# Designing a minibinder against a bacterial Gcp-like protein

The target is a Gcp-like domain-containing protein from bacteria.

Target sequence: MKNLIVDATRDKIFLTLIVSENIYTCTHENSKINFEKLMILINDFLKVNSSTLDQINIIYVNRGPGSFAGIRNSLATIKALFLTKKINYYCFSFEDFKGFKEVKYEEVPSLCEKFKIKKNLINPIYLS

Starting binder sequence: EEEEEEEEEEEEEGESDEEREEKIVKLEKRIIKLVEFLEDPEDDSPEMKEKKEKAAARLKKLLKRIFKLLDKQ

This is the structural model for those sequences.
């Protein structure tokens, strides 16, 4: 079981891959160019860690609050993957995990289950 | 309404990784716009439903092209 966590809402783009007990991470600058090539960034990250998109069980994507461009592009990219490759996803926010502080990305899959986050639902948090 | 005609891009011998990346970025920008259109809940008219069906078909076609390009890396 391989799970991918994508967070483009913060001061960097964080990618995390969980393969059983192993956790792999990388970061990229939160630039317009990087938001527009998320598919490449994800594919390269998976290849470096001997993985492919076809092996991903679930994607977890941060829905905000945070960077408007990051949220927009990351949610659209993950939705496109669901529509074409049938990769299920959860849109999470750290604010969804009431009572938990300083949540690490490797904790996100279990917390989404604990808090009953709805599967395959786009619900961004844009700052107004 | 301008319809973008898409010919399936074939890899030419000698295509650089940078050229392939540029094609992927261009396709991803279009995918983002299509997803945003598909997610807009404002209009349930028969005309809008037909446009959304065409957009969904276009999205699948564009993603097939992206995966084909990614597999060549």
């Amino acid at each position: 079981m391989k799970n991918l966590i994508v967070d483009a809402t913060r001061d960097k783009i964080f990618l995390t891959l969980i393969v059983s007990e192993n956790i792999y991470t990388c970061t990229h600058e939160n630039s317009k160019i990087n938001f527009e090539k998320l598919m490449i960034l994800i594919n390269d990250f998976l290849k470096v860690n001997s993985s492919t998109l076809d092996q991903i069980n679930i994607i977890y994507v941060n829905r905000g609050p945070g960077s408007f461009a990051g949220i927009r592009n990351s949610l659209a990219t993950i939705k496109a993957l669901f529509l074409t490759k049938k990769i299920n996803y959860y849109c999470f926010s750290f604010e969804d995990f009431k009572g938990f502080k300083e949540v690490k990305y490797e904790e996100v899959p279990s917390l989404c289950e604990k808090f009953k986050i709805k599967k395959n639902l786009i619900n961004p948090i844009y700052l107004s | 309404e301008e319809e973008e005609e898409e010919e399936e891009e074939e890899e030419e011998e000698g295509e650089s990784d940078e050229e392939r990346e540029e094609k992927i970025v261009k396709l991803e920008k279009r995918i983002i716009k299509l997803v945003e259109f598909l997610e807009d809940p404002e209009d349930d008219s028969p005309e809008m439903k037909e446009k959304k069906e065409k957009a969904a078909a276009r999205l699948k076609k564009l993603l097939k092209r992206i995966f084909k390009l990614l597999d060549k890396q």

All structures and binding effects described here are inferred by computation rather than observed.

## Where the binder's helices meet target residues 76 to 83

Round 1 tries Val35→Leu, and my guess from the prediction is that it greatly weakens binding. In the binder's first helix, Val35 rests against target Ala76, Lys79 and Ala80, whereas leucine loses Ala80. Alanines let a neighbouring helix approach closely, so a longer side chain probably fits poorly here.

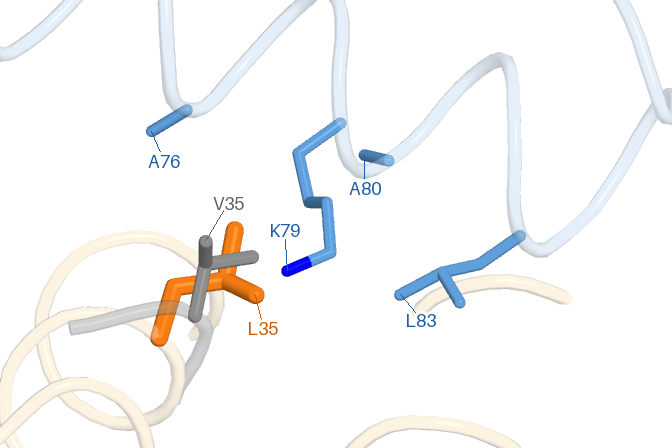
Val35→Leu beside target Ala76, Lys79, Ala80 and Leu83, with the old side chain gray, the new one orange and target residues blue. Each close-up shows one of several predicted models, with close polar atoms joined by dashes; the text goes by what most predictions agree on, which may be fewer bonds.

Round 2 flags Lys26→Glu/Ala56→Met as probably tighter in the model than the starting binder. Position 26 has no lasting target contact either way. In the second helix, Met56 reaches target Leu83, which alanine does not. This hydrophobic contact is the likelier cause, though neither swap is tested alone. Both carry forward into the working design.

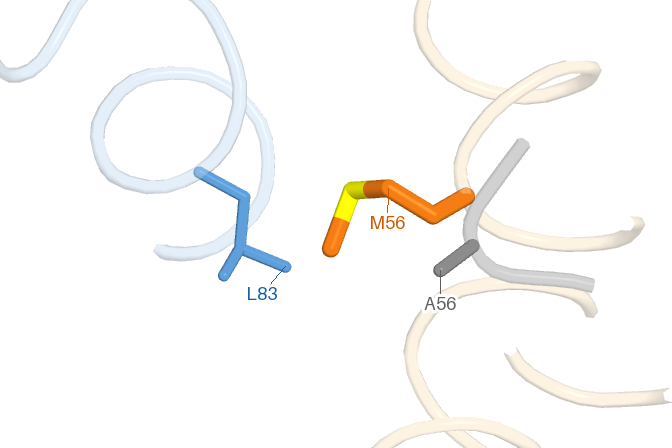
Ala56→Met beside target Leu83.

## Contacts along the two binder helices

In round 3, the Glu28→Lys/Lys60→Arg variant seems, by prediction, to bind much less strongly than the working design. In the first helix, Glu28 hydrogen-bonds to target Thr77 and the backbone of Leu38 and Met39. Lysine keeps Thr77 but trades those backbone bonds for target Asn73 and the backbone of Phe35. Binder Arg60 meanwhile settles against target Thr84. Position 28 is the suspect, since lysine cannot accept hydrogen bonds from backbone NH groups.

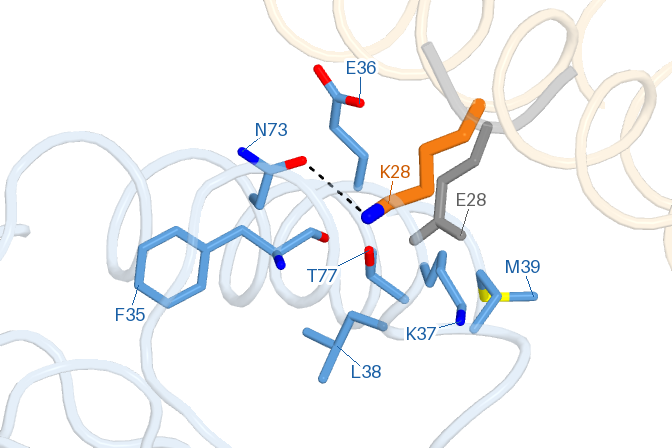
Glu28→Lys among target Phe35, Leu38, Met39, Asn73 and Thr77.

Once Ile32→Leu/Glu36→Asn is made in round 4, the predicted interaction is severely undermined. Binder Leu32 keeps isoleucine's contacts with target Asn73 and Ala76. Binder Glu36, however, forms a salt bridge with target Arg72, which the shorter, neutral asparagine only grazes. Losing that pair is a plausible cause, though leucine's shape may contribute.

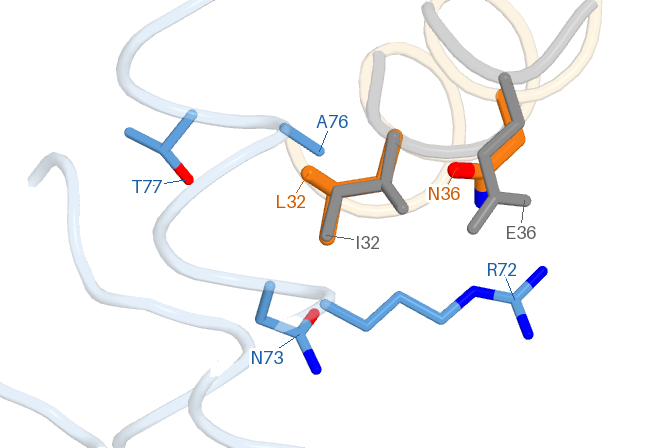
Ile32→Leu/Glu36→Asn near target Arg72, Asn73, Ala76 and Thr77.

As far as predicted binding goes, Phe67→Leu in round 5 is neutral. In the second helix, Phe67 lies against target Met39, Leu53 and Lys85, and leucine keeps only Lys85. The ring appears dispensable, but with no clear gain the working design retains it.

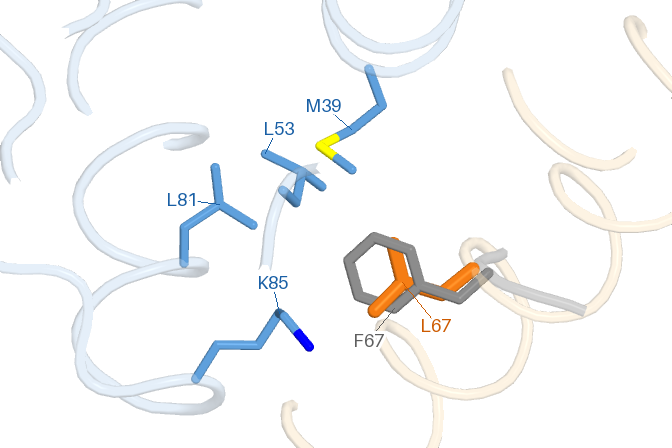
Phe67→Leu near target Met39, Leu53, Leu81 and Lys85.

Binding-wise, round 6's Glu28→Trp variant is predicted to be badly impaired. No reliable bound arrangement emerges, so its contacts cannot be read. A bulky indole presumably neither fits glutamate's site nor replaces its hydrogen bonds.

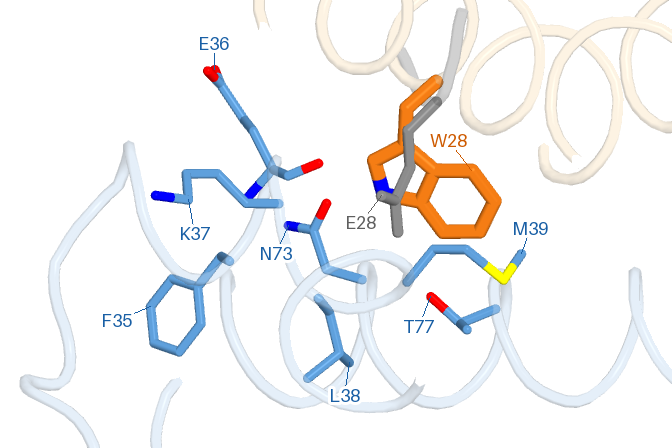
Glu28→Trp near target Glu36, Lys37, Leu38, Met39 and Thr77.

For round 7, my guess from the model is that Val25→Trp/Lys60→Asp weakens binding. Binder Val25 touches target Lys37, while tryptophan also spreads onto target Ile33 and Glu36, hydrogen-bonding to the latter. Position 60 hardly meets the target either way. Binder Glu28 loses its bond to the target's Leu38 backbone, and binder Lys29 its salt bridge, so the ring may gain contacts at its neighbours' expense.

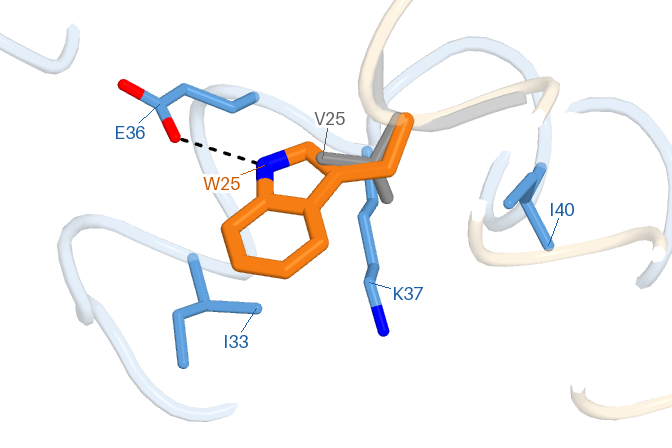
Val25→Trp beside target Ile33, Glu36, Lys37 and Ile40.

Round 8 flags Val35→Phe as probably far looser in prediction than the working design. The complex cannot be modelled with confidence. As with leucine, the likely trouble is too much bulk against target Ala76 and Ala80.

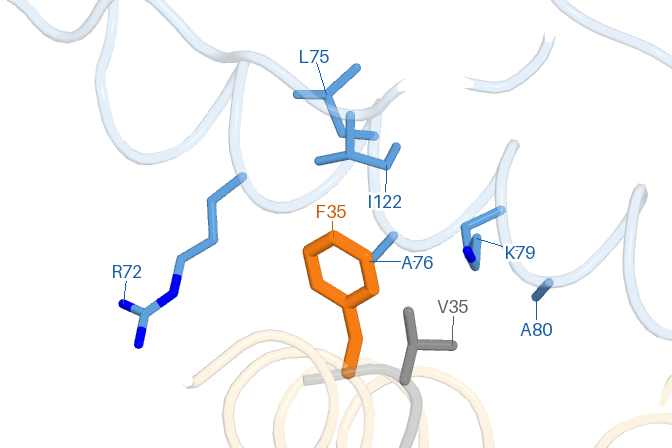
Val35→Phe near target Arg72, Ala76, Lys79 and Ala80.

In round 9, the Ile24→Leu/Ile32→Val variant seems to bind far less strongly in the model. Binder Leu24 still meets target Ile40, but the shorter Val32 keeps target Ala76 and loses Asn73. Binder Glu21 and Gln73 also lose contacts. Both variants that replace Ile32 fare badly, suggesting that its shape matters, though each carries a second swap.

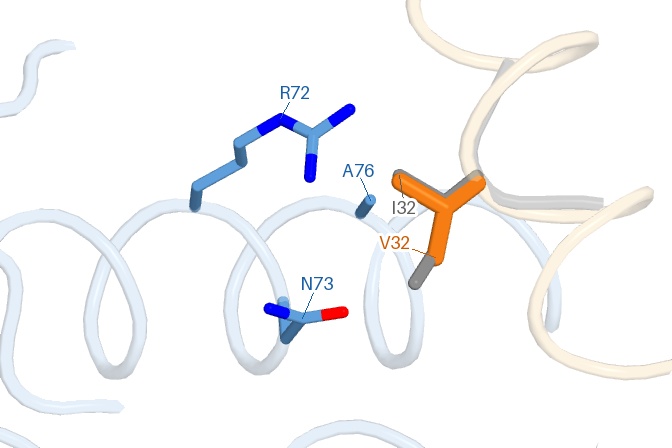
Ile32→Val near target Arg72, Asn73 and Ala76.

## Around the charged residues and the second helix

Once Lys29→Arg is made in round 10, the predicted interaction is preserved. Either positive side chain, projecting from the first helix, lies against target Glu36 and forms a salt bridge with it. Arginine appears to add nothing, and lysine stays.

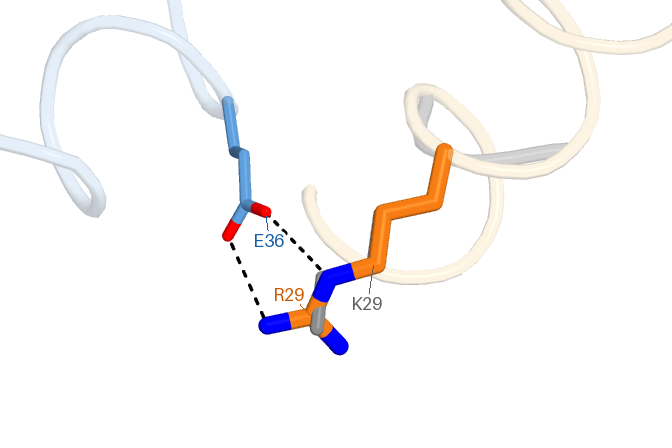
Lys29→Arg beside target Glu36.

For predicted binding, round 11's Phe67→Tyr is neutral. Tyrosine keeps target Met39 and Lys85, exchanges Leu53 for Leu81, and hydrogen-bonds to Thr84. A new hydrogen bond need not help, perhaps because its partners must first give up water. Phe67 remains.

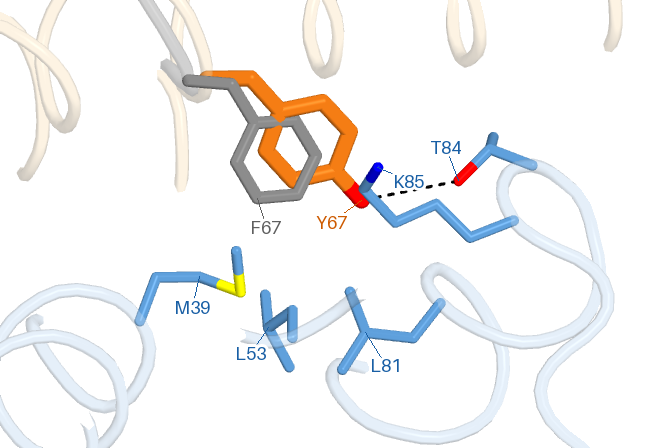
Phe67→Tyr among target Met39, Leu53, Leu81, Thr84 and Lys85.

Binding-wise, the Leu38→Phe variant of round 12 is predicted to be impaired. Binder Leu38, in the first helix, only brushes target Leu83. Phenylalanine presses against it and gains a backbone hydrogen bond with target Lys79, but binder Glu39 loses its salt bridge to that lysine. The added packing may not repay the lost charge pair.

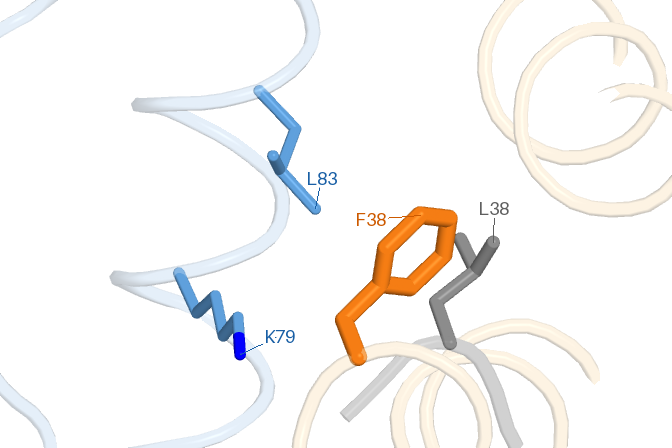
Leu38→Phe beside target Lys79 and Leu83.

## The two target helices, around Met39 and Ala80

My guess from the prediction for round 13 is that Glu28→Leu/Phe67→Gln sharply weakens binding. There is no trustworthy model of the complex. Leucine's side chain cannot make any of Glu28's hydrogen bonds, and position 67 has tolerated other swaps, so position 28 is the likelier cause. A polar glutamine at 67 could also cost something.

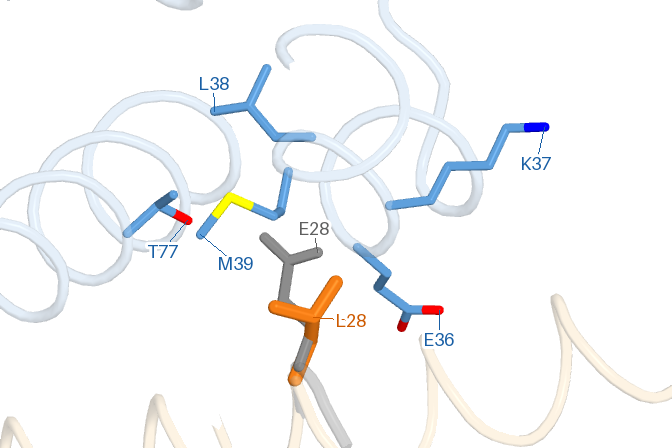
Glu28→Leu near target Glu36, Lys37, Leu38, Met39 and Thr77.

Round 14 flags Glu28→Gln/Val35→Ile as probably looser than the working design, as computed. Binder Gln28 retains the bonds to target Thr77 and the Leu38 and Met39 backbone, adding others to the backbone of target Phe35 and Glu36. Binder Ile35 keeps all of valine's partners, although binder Glu39 and Phe67 each lose some packing. These contacts do not clearly explain the decline.

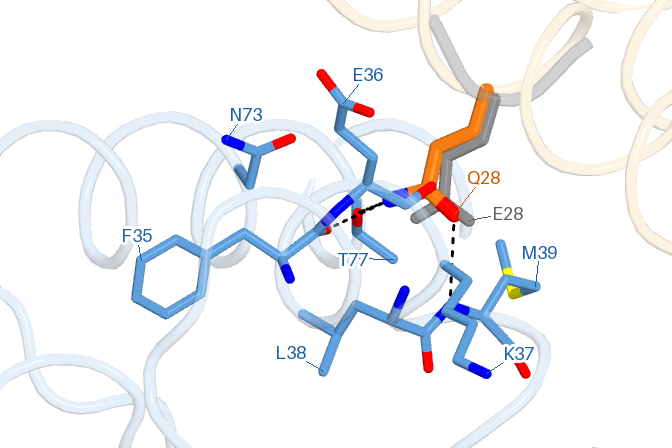
Glu28→Gln among target Phe35, Glu36, Leu38, Met39 and Thr77.

In round 15, the Leu63→Met variant seems to bind more strongly in the model than the working design. In the second helix, Leu63 touches target Ala80 and Thr84. Methionine keeps both and reaches target Leu81, while binder Leu70 gains target Met39. A flexible, unbranched side chain probably fills this largely hydrophobic space better. Met63 joins the working design.

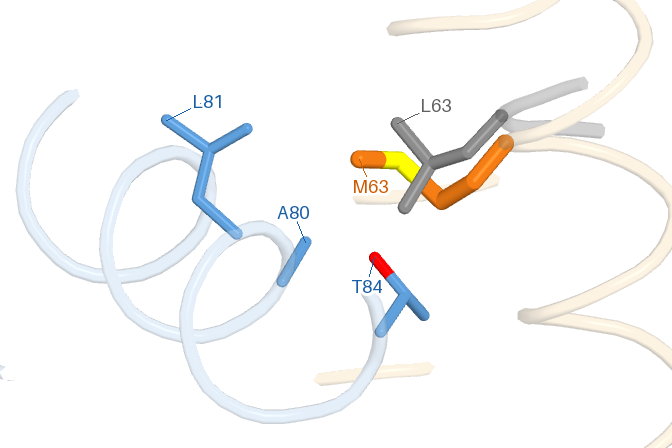
Leu63→Met against target Ala80, Leu81 and Thr84.

Once Glu8→Pro/Glu28→Gln is made in round 16, the predicted interaction is about the same as the working design's. Binder position 8 lies in a loop with no persistent target contact. Gln28 again preserves glutamate's hydrogen bonds, suggesting that accepting them matters more than carrying a charge. That casts suspicion on Ile35 in round 14, although the backgrounds differ. Neither swap is kept.

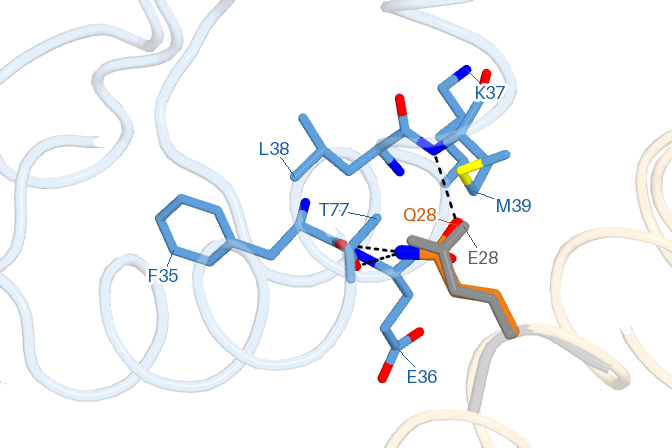
Glu28→Gln beside target Phe35, Lys37, Leu38, Met39 and Thr77.

## The charged flanks of the first helix

As far as predicted binding goes, round 17's Val25→Tyr/Glu39→Asp is detrimental. Binder Tyr25 leaves target Lys37 for Ile33 and Glu36, and binder Lys29 loses its salt bridge, as it does with tryptophan at 25. The shorter binder Asp39 still pairs with target Lys79 but no longer lies along it. Binder Glu21 also comes near the like-charged target Asp44. Either swap could be responsible.

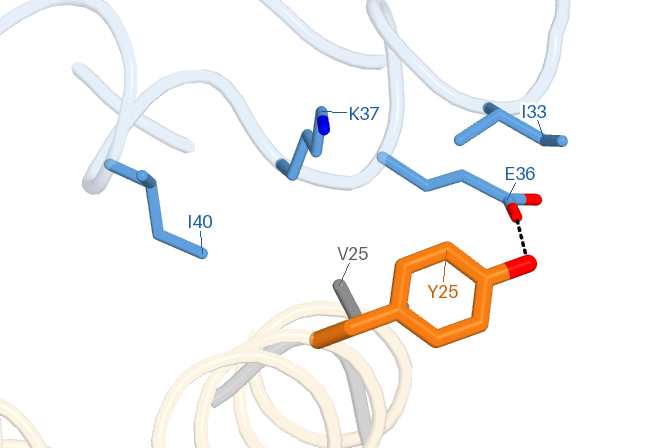
Val25→Tyr near target Ile33, Glu36, Lys37 and Ile40.

Binding-wise, round 18's Lys29→Gln/Lys33→Arg variant is predicted to be unchanged, and it is not adopted. Binder Gln29 replaces the salt bridge to target Glu36 with a hydrogen bond to its backbone. Binder position 33 only skims target Arg72 either way. The bridge thus looks replaceable, so its loss alone is unlikely to explain rounds 7 and 17.

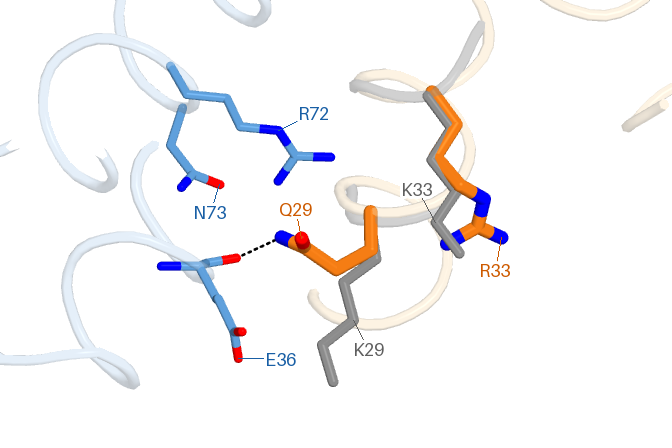
Lys29→Gln/Lys33→Arg near target Glu36, Arg72 and Asn73.

## What this target wants from a binder

The best design overall carries Lys26→Glu/Ala56→Met/Leu63→Met. It has a confidently modelled interface and is predicted to bind far better than the starting binder.

Final binder sequence: EEEEEEEEEEEEEGESDEEREEKIVELEKRIIKLVEFLEDPEDDSPEMKEKKEKAMARLKKLMKRIFKLLDKQ

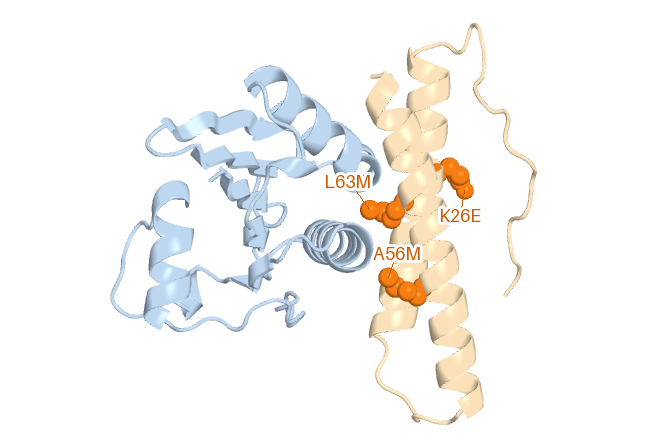
The whole final complex, with the target pale blue, the binder pale orange and the side chains that differ from the start as orange spheres.

On the binder's first helix, the predictions favor a hydrogen-bond acceptor at position 28, glutamate or glutamine, facing target Thr77 and the backbone of Leu38 and Met39. They favor a compact valine at 35 against the target's alanines and, less certainly, isoleucine at 32. Glutamates at binder positions 36 and 39 appear worth keeping for target Arg72 and Lys79, while position 29 accepts lysine, arginine or glutamine.

On the second helix, they favor flexible hydrophobic side chains: methionine at 63 against target Ala80, Leu81 and Thr84, and probably at 56 against Leu83. Binder position 67 accepts phenylalanine, tyrosine or leucine.

The predictions argue against lysine or hydrophobic residues at binder position 28, anything larger than valine at 35, phenylalanine at 38, and probably aromatic rings at 25. Added contacts appear to help only when they leave the existing fit intact.